Researcher: The target is a SnoaL-like domain-containing protein from Alphaproteobacteria: MSTATHDSAQVVRAFLAAMEARDLDAARAHLAEGFVMTFPGGVRMHTPEELVAWSRPRYRWVAKTHDGLDSTGATVWCFGTLRGEWPDGTPFAGIRFADRFEVRDGRIHRQDVWNDMGEHRARDAGA

The starting binder is a nanobody: EVQLVESGGGVVQPGGSLRLSCVASRITITNRDMAWYRQTPGNQRDWLATILSPTNIQYADSVKGRFTVSRDNAKNTVYLQMNSLRPEDTALYYCRDPLDNYWGQGTLVTVSS

This is the structural model for those sequences.
């Protein structure tokens, strides 16, 4: 068992920071056996490596700016906006997101992600 | 096969500076996430920094403000500029492609009086 805090919010913060850093070994250490992440469009992934591979054609990089984090029992909610660069290097910001994490025994079992990426793309296409 | 080759290590006094290079072959580093790690004897490798783009470079707290990562796409090379070096920075330094999990062989940095 990895060294984890007794605080579910701290486990989630450490995981997200490791993912931003591409320190995938550190990120994986926070995940439980059988971990699943579900991203917009219902896309299911099980490892940090899958997420990075999935994201590469979608943006050059993306980062989260947290407006808040609420923790209740095993559930942690993170809220804020996305910023980053599109594959051509053009910057973006202000795409809202919400993440729900389920944390048990100091390990993350589930991550569910919602964001405004689809609405943002519709505005760029002149919808 | 893909190779990452670090160079630029050496002996330097506390407060000094060194610039490490990592030359990649058989992959192009343009638009790749590239990272630096270091390892002391008996310990696991510690993450130091990752360059995702010219405007998104992440640093561990222990080196933030002292170390700078950059890349030269024409030379297929990633750099680690290390300033204000301390004895605790003594380690074997590695570059890494974290997505495809390629590691270099490492270059030794020794900081001592």
């Amino acid at each position: 068992m990895s060294t984890a805090t007794h605080d579910s919010a701290q486990v989630v913060r450490a995981f997200l920071a490791a993912m931003e850093a591409r320190d995938l070994d550190a990120a994986r250490a926070h995940l439980a056996e059988g971990f699943v992440m579900t991203f917009p469009g219902g896309v299911r992934m099980h490892t940090p490596e899958e997420l990075v591979a999935w994201s590469r054609p979608r943006y050059r990089w993306v980062a989260k700016t947290h407006d808040g984090l609420d923790s209740t029992g095993a559930t942690v909610w993170c809220f804020g906006t996305l910023r980053g660069e599109w594959p051509d290097g053009t910057p973006f910001a202000g795409i809202r997101f919400a993440d729900r994490f389920e944390v048990r025994d100091g390990r993350i079992h589930r991550q569910d992600v919602w964001n405004d990426m689809g609405e943002h793309r519709a505005r760029d296409a002149g919808a | 096969e893909v190779q990452l080759v670090e160079s630029g290590g050496g002996v330097v006094q506390p407060g000094g500076s060194l610039r490490l290079s990592c030359v990649a072959s058989r992959i192009t580093i343009t638009n790749r996430d590239m990272a630096w790690y270091r390892q002391t004897p008996g310990n696991q490798r510690d993450w130091l920094a990752t360059i995702l783009s010219p405007t998104n470079i992440q640093y561990a707290d222990s080196v933030k403000g002292r170390f700078t990562v950059s890349r030269d796409n024409a030379k297929n090379t990633v750099y680690l500029q290390m300033n204000s070096l301390r004895p605790e920075d003594t380690a074997l330094y590695y570059c890494r492609d974290p997505l495809d999990n390629y590691w270099g062989q490492g270059t030794l940095v020794t900081v001592s009086s």

How does it sit?

Modeller: All structures and binding outcomes here are computed predictions, not measurements. Numbering is sequential along each chain, without an antibody scheme. The binder's Asp33, Thr50, Leu52 and Pro98 surround target Arg22, in a loop. CDR2 reaches the target's strand residues Trp61 and Glu85, while Leu99 in CDR3 rests against a target helix.

Researcher: What does Thr30Ser+Asn31Asp do in CDR1?

Modeller: Thr30 has no lasting contact, while Asn31 hydrogen-bonds to target Arg60. The pair is predicted to be helpful and becomes the current lead. Ser30 grazes target Arg60, and Asp31 makes a backbone hydrogen bond with target Arg56. Negative charge plausibly suits these arginines.

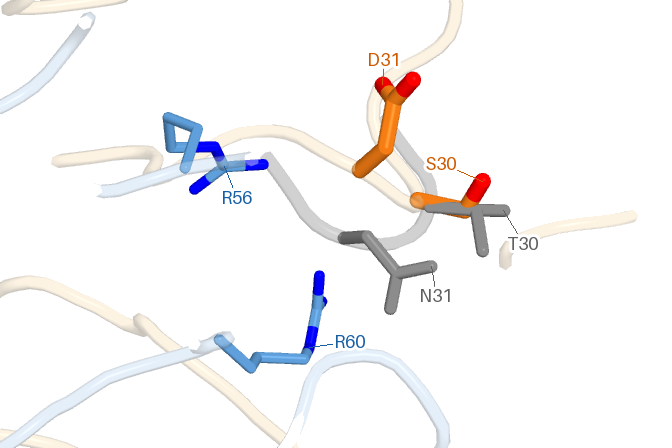
Thr30Ser+Asn31Asp near target Arg56 and Arg60, with old side chains gray, new ones orange and target residues blue. In every panel, a dashed line is a polar contact in that particular model; the text counts only contacts that most of the models share.

Researcher: And Leu52Arg+Ser53Asp in CDR2?

Modeller: Leu52 lies against target Arg22 and Trp61, and Ser53 hydrogen-bonds to target Trp61 and Glu85. This is predicted to be very harmful, leaving no reliable pose. The new arginine may repel target Arg22.

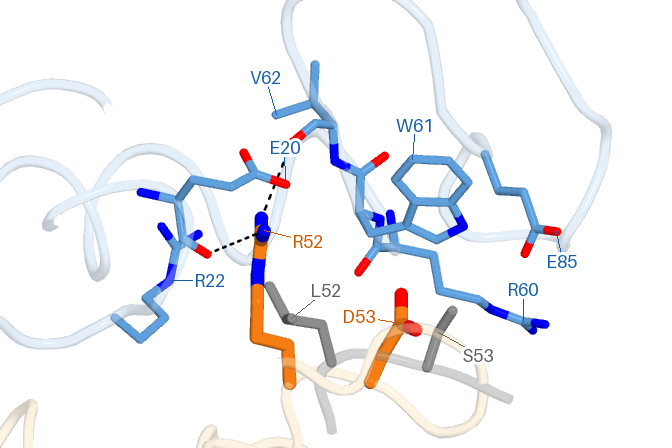
Leu52Arg+Ser53Asp beside target Arg22, Trp61 and Glu85.

Researcher: What about Ile29Val+Arg32Tyr in CDR1?

Modeller: Ile29 makes no steady contact, and Arg32 brushes target Arg56. The variant is predicted to be helpful and becomes the current lead. Tyr32 also just brushes Arg56, but binder Asp97 gains a salt bridge to it, while bonds to target Asp23 and Asp25 disappear. Removing positive charge near Arg56 may contribute.

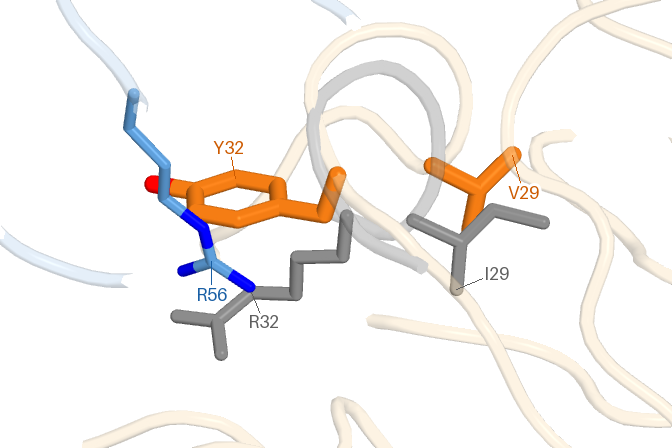
Ile29Val+Arg32Tyr with target Arg56.

Researcher: How does Asp31Asn+Asn56Leu+Leu99Val fare, spanning all three CDRs?

Modeller: Asp31 grazes target Arg60, Asn56 leans on target Trp61, and Leu99 covers the target helix at Glu49, Val52, Ala53 and Arg56. The combination is predicted to be strongly harmful, with no dependable pose. Valine may be too short for the helix, though any of the three could be responsible.

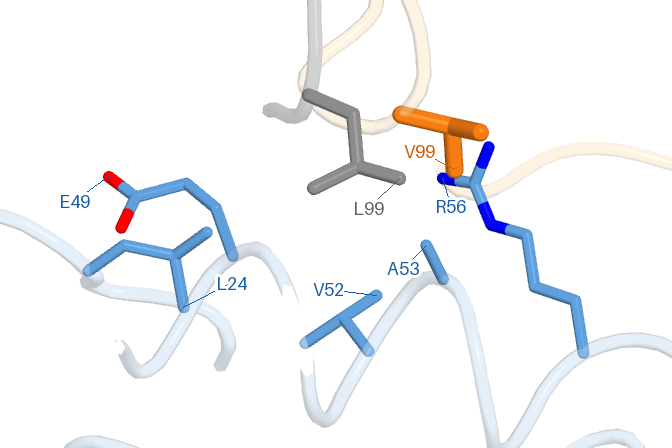
Leu99Val, laid onto the earlier pose, near target Glu49, Val52 and Arg56.

Researcher: And Ser53Tyr+Asn56Tyr+Gln58Arg in CDR2?

Modeller: Ser53 and Asn56 both meet target Trp61, and Gln58 touches target Ala21. These substitutions are predicted to be very harmful. No convincing complex forms, perhaps because the added rings crowd Trp61.

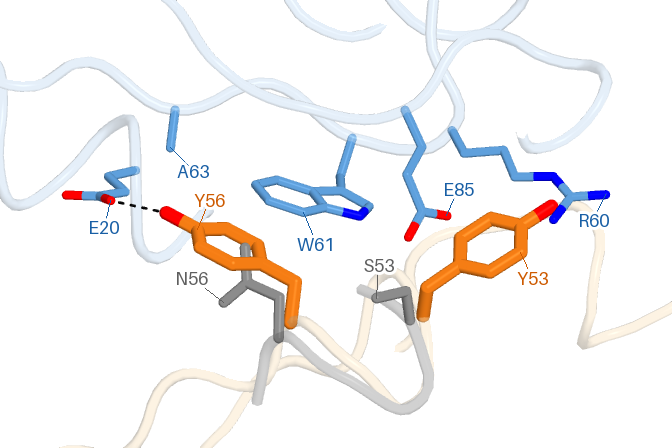
Ser53Tyr+Asn56Tyr around target Trp61 and Glu85.

Researcher: What happens with Leu52Ile+Pro98Ala?

Modeller: Leu52 contacts target Arg22 and Trp61, and Pro98 in CDR3 contacts target Arg22 and Leu24. The pair is predicted to be severely harmful. Ile52 keeps its partners, but Ala98 hardly reaches its own, and binder Ser53 loses target Glu85. Losing proline's rigidity or shifting leucine's branch could loosen the fit.

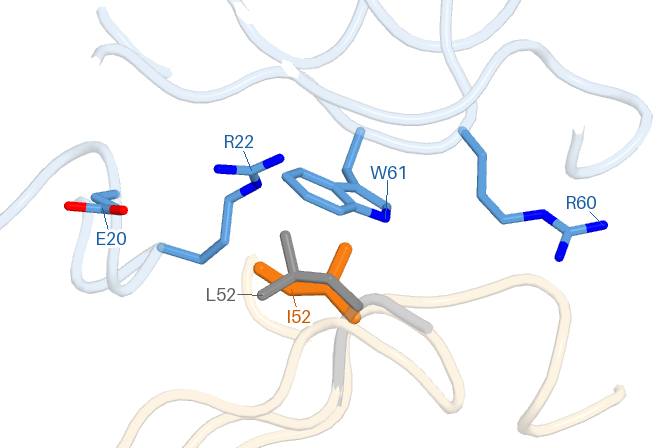
Leu52Ile beside target Arg22 and Trp61.

Researcher: And Ser53Leu+Asn56Lys?

Modeller: Ser53 bonds to target Trp61 and Glu85, and Asn56 rests on that tryptophan. This variant is predicted to be very harmful. Leu53 lies against Trp61 and Lys56 forms a salt bridge with target Glu20, but serine's hydrogen bonds vanish, as does binder Thr55's bond to Glu85. The new contacts apparently cannot replace that network.

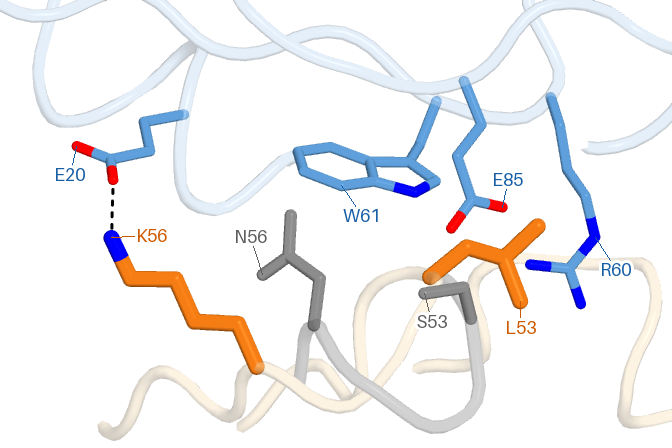
Ser53Leu+Asn56Lys with target Glu20, Trp61 and Glu85.

Researcher: What about Tyr32Asp+Asn56Leu+Leu99Met?

Modeller: Tyr32 skims target Arg56, Asn56 meets target Trp61, and Leu99 sits on the target helix. Together they are predicted to be highly harmful, and the pose becomes uncertain. Both variants with Asn56Leu fare badly, but both also replace Leu99, so the cause is unresolved.

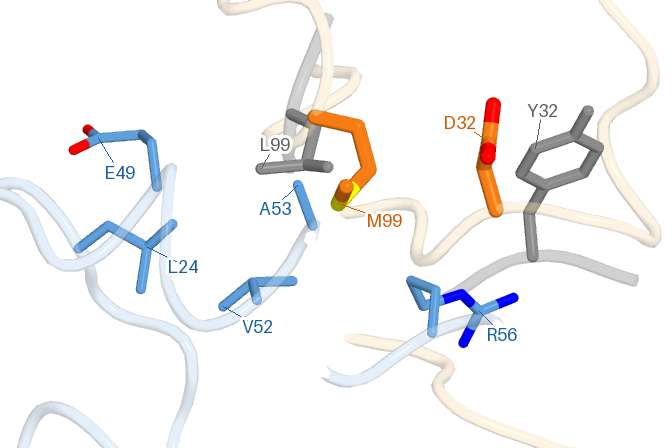
Tyr32Asp+Leu99Met near target Val52 and Arg56.

Researcher: And Asp33Glu+Ser53Thr+Asp97Gly?

Modeller: Asp33 in CDR1 forms salt bridges with target Arg22 and Arg56, Asp97 in CDR3 pairs with that same Arg56, and Ser53 bonds to the target strands. The set is predicted to be very harmful, with no trustworthy pose. A longer acid or an extra methyl might misalign polar contacts, and glycine may loosen CDR3.

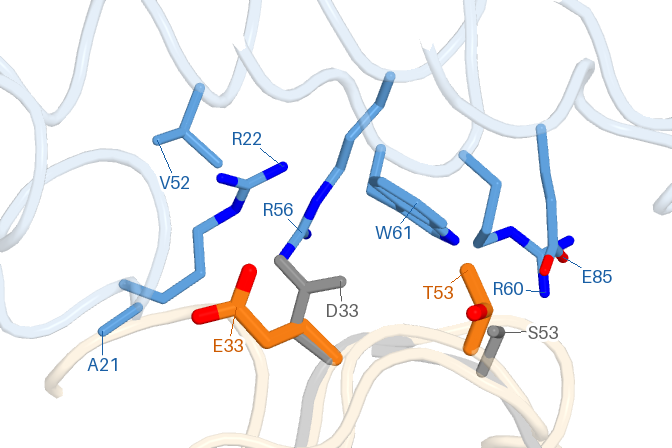
Asp33Glu+Ser53Thr, laid onto the earlier pose, with target Arg22, Arg56, Trp61 and Glu85.

Researcher: What does Thr55Asn+Leu99Tyr do?

Modeller: Thr55 in CDR2 hydrogen-bonds to target Glu85, and Leu99 lies along the target helix. This is predicted to be strongly harmful. The binder finds no reliable placement, possibly because tyrosine is too bulky or asparagine misses Glu85.

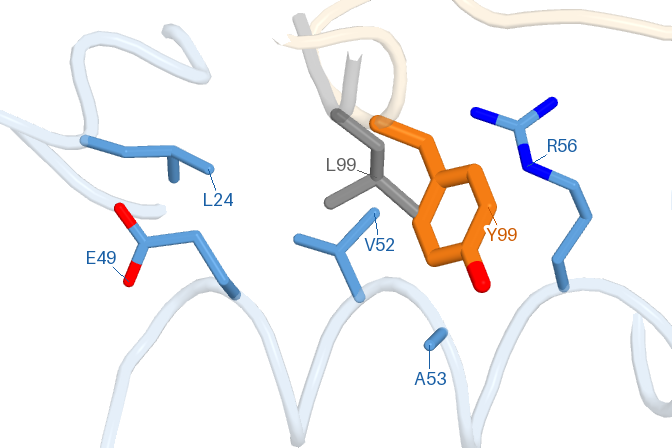
Leu99Tyr near target Glu49, Val52, Ala53 and Arg56.

Researcher: And Thr50Tyr+Leu52Glu in CDR2?

Modeller: Thr50 bonds to the backbone of target Ala21, and both old residues touch target Arg22. The pair is predicted to be very harmful. The binder shifts, with Tyr50 against target Arg56 and Pro57, and Glu52 salt-bridged to Arg56. The original site may not accommodate the ring.

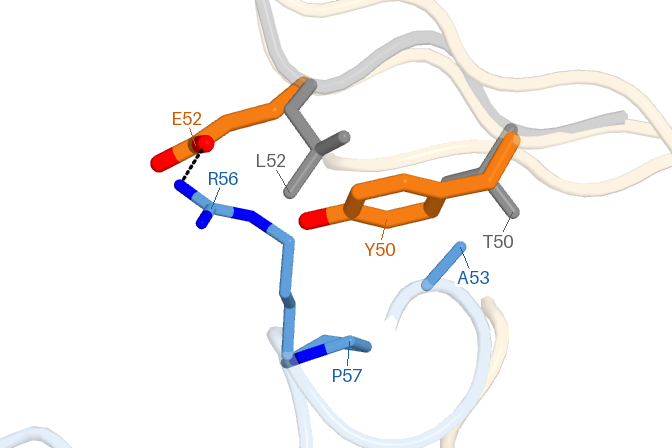
Thr50Tyr+Leu52Glu near target Arg56 and Pro57, with the old binder laid onto the new pose.

Researcher: How about Asp33Gln+Ser53Gln?

Modeller: Asp33 pairs with target Arg22 and Arg56, and Ser53 with target Trp61 and Glu85. The glutamines are predicted to be severely harmful, leaving the pose unsettled. Neutralizing position 33 rules out its salt bridges, and glutamine may be too long at 53.

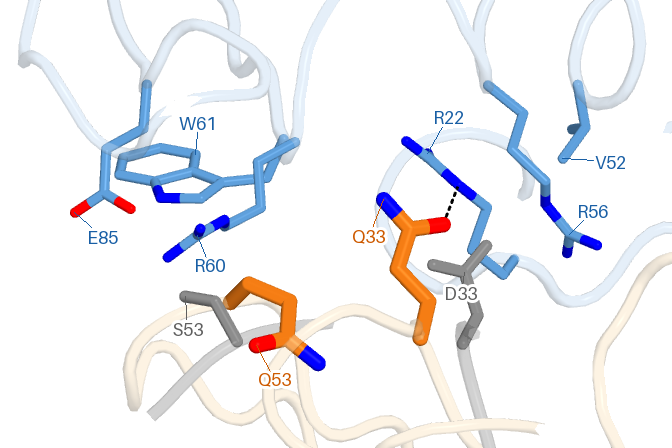
Asp33Gln+Ser53Gln with target Arg22, Arg56, Trp61 and Glu85.

Researcher: And Ser30Tyr+Leu52Trp+Ser53Arg?

Modeller: Ser30 grazes target Arg60, while Leu52 and Ser53 meet target Trp61. This variant is predicted to be very harmful, with no credible pose. All three side chains grow, so crowding is a likely explanation.

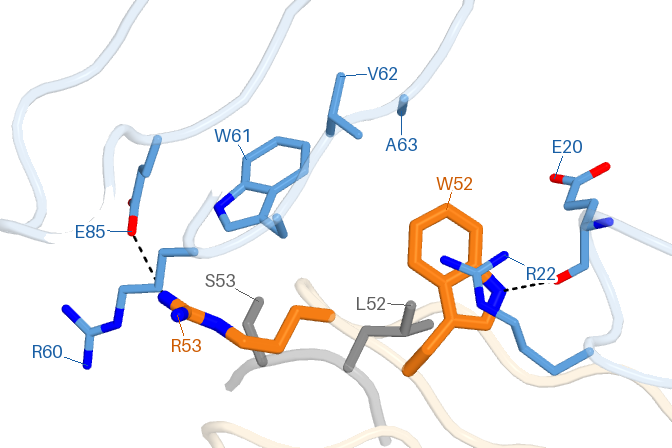
Leu52Trp+Ser53Arg near target Arg22, Arg60 and Trp61.

Researcher: What about Tyr32Asn+Thr50Val+Asp97Gln?

Modeller: Tyr32 skims target Arg56, Asp97 forms a salt bridge with it, and Thr50 bonds to target Ala21's backbone. The combination is predicted to be helpful and becomes the current lead. Val50 nestles against target Ala21 and Arg22, while binder Tyr37 bonds to target Asp23, and binder Trp47 and Gln58 to the backbones of target Ala21 and Glu20. The salt bridges to Arg56 go. A better fit to the loop may outweigh that loss, though no substitution can be credited alone.

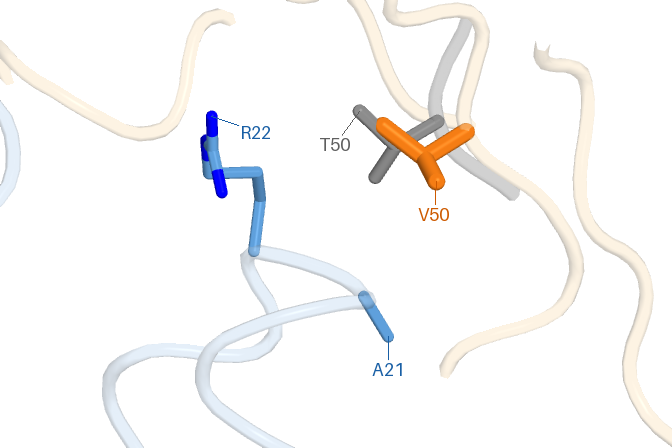
Thr50Val beside target Ala21 and Arg22.

Researcher: And Leu52Gln+Gln58Lys+Leu99Asp?

Modeller: Leu52 touches target Arg22 and Trp61, Gln58 bonds to target Glu20's backbone, and Leu99 covers the target helix. These substitutions are predicted to be highly harmful, and no firm pose emerges. Polar replacements probably sacrifice the leucines' packing, and Asp99 may repel target Glu49.

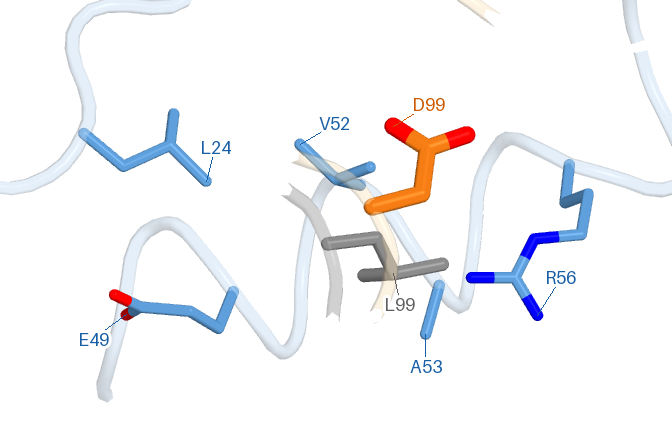
Leu99Asp near target Glu49, Val52 and Arg56.

Researcher: What happens with Asp33Glu+Leu52Ile+Arg96Ile?

Modeller: Asp33 and Leu52 contact target Arg22, and Arg96 in CDR3 forms a salt bridge with target Asp25. The variant is predicted to be very harmful. Glu33 and Ile52 keep their partners, and binder Arg45 takes over Asp25, but binder Ser53 and Thr55 lose their hydrogen bonds to the target. Small shape changes may displace CDR2.

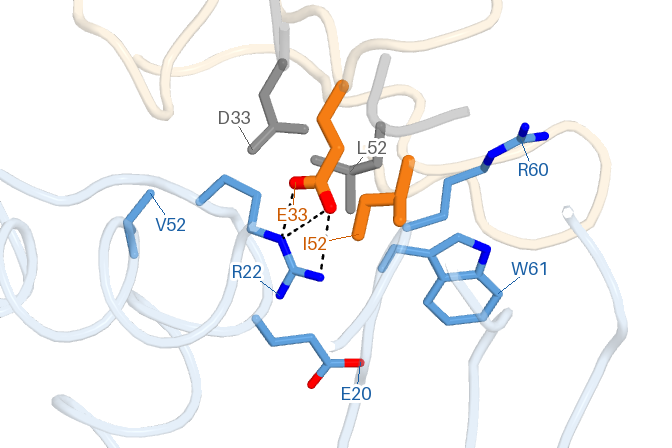
Asp33Glu+Leu52Ile with target Arg22 and Trp61.

Researcher: And Val50Ile+Leu52Gln?

Modeller: Val50 rests on target Ala21 and Arg22, and Leu52 on target Arg22 and Trp61. The pair is predicted to be strongly harmful, without a dependable pose. Isoleucine may overfill the space, or glutamine may be too polar.

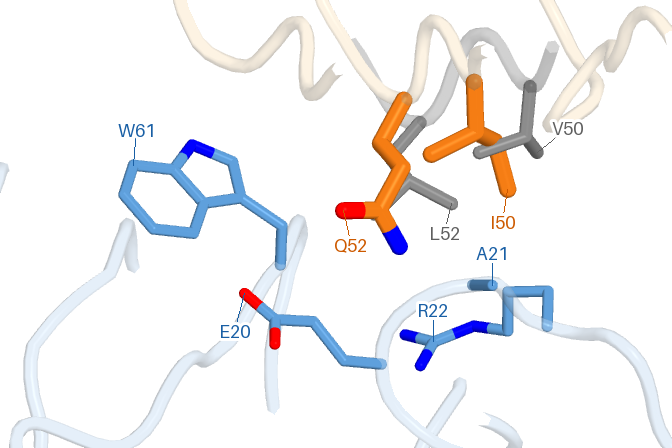
Val50Ile+Leu52Gln near target Ala21, Arg22 and Trp61.

Researcher: How does Asp31Lys+Asp33Gly+Arg96Thr fare?

Modeller: Asp31 brushes target Arg56, while Asp33 and Arg96 pair with target Arg22 and Asp25 respectively. This is predicted to be very harmful, and placement becomes unreliable. Removing those salt bridges while adding lysine near an arginine probably spoils the charge match.

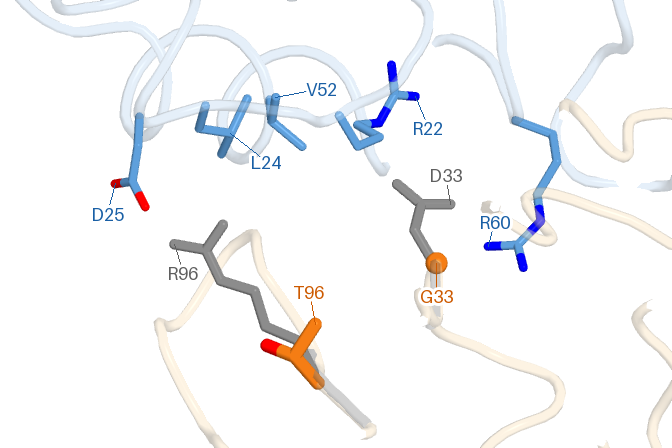
Asp33Gly+Arg96Thr, laid onto the earlier pose, with target Arg22 and Asp25.

Researcher: Which design is best overall?

Modeller: The current lead, carrying Ile29Val+Thr30Ser+Asn31Asp+Arg32Asn+Thr50Val+Asp97Gln, is predicted to be far better than the start: EVQLVESGGGVVQPGGSLRLSCVASRITVSDNDMAWYRQTPGNQRDWLAVILSPTNIQYADSVKGRFTVSRDNAKNTVYLQMNSLRPEDTALYYCRQPLDNYWGQGTLVTVSS

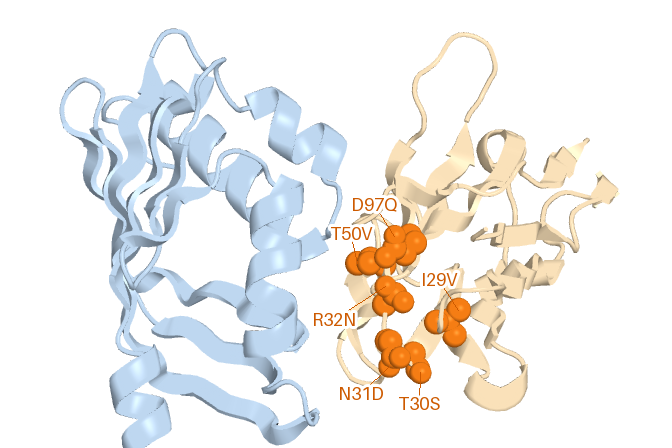
The final complex, with the target pale blue, the binder pale orange and side chains that differ from the start as orange spheres.

Researcher: What does this target want from a binder?

Modeller: The predictions favor enclosing target Arg22 with a short acid at binder position 33 and nonpolar Val50, Leu52 and Pro98. Binder Tyr37, Trp47 and Gln58 add hydrogen bonds nearby, and Arg96 pairs with target Asp25. At target Trp61 and Glu85, they favor the binder's small, polar Ser53, Thr55 and Asn56, and on the target helix, the aliphatic Leu99. Salt bridges to target Arg56 appear dispensable.

They disfavor positive charge at binder positions 31 and 32, and added bulk in CDR2. Every variant replacing binder Asp33, Leu52, Ser53, Asn56 or Leu99 fares far worse, even with similar chemistry, although substitutions always come in groups, so each position's role remains an inference.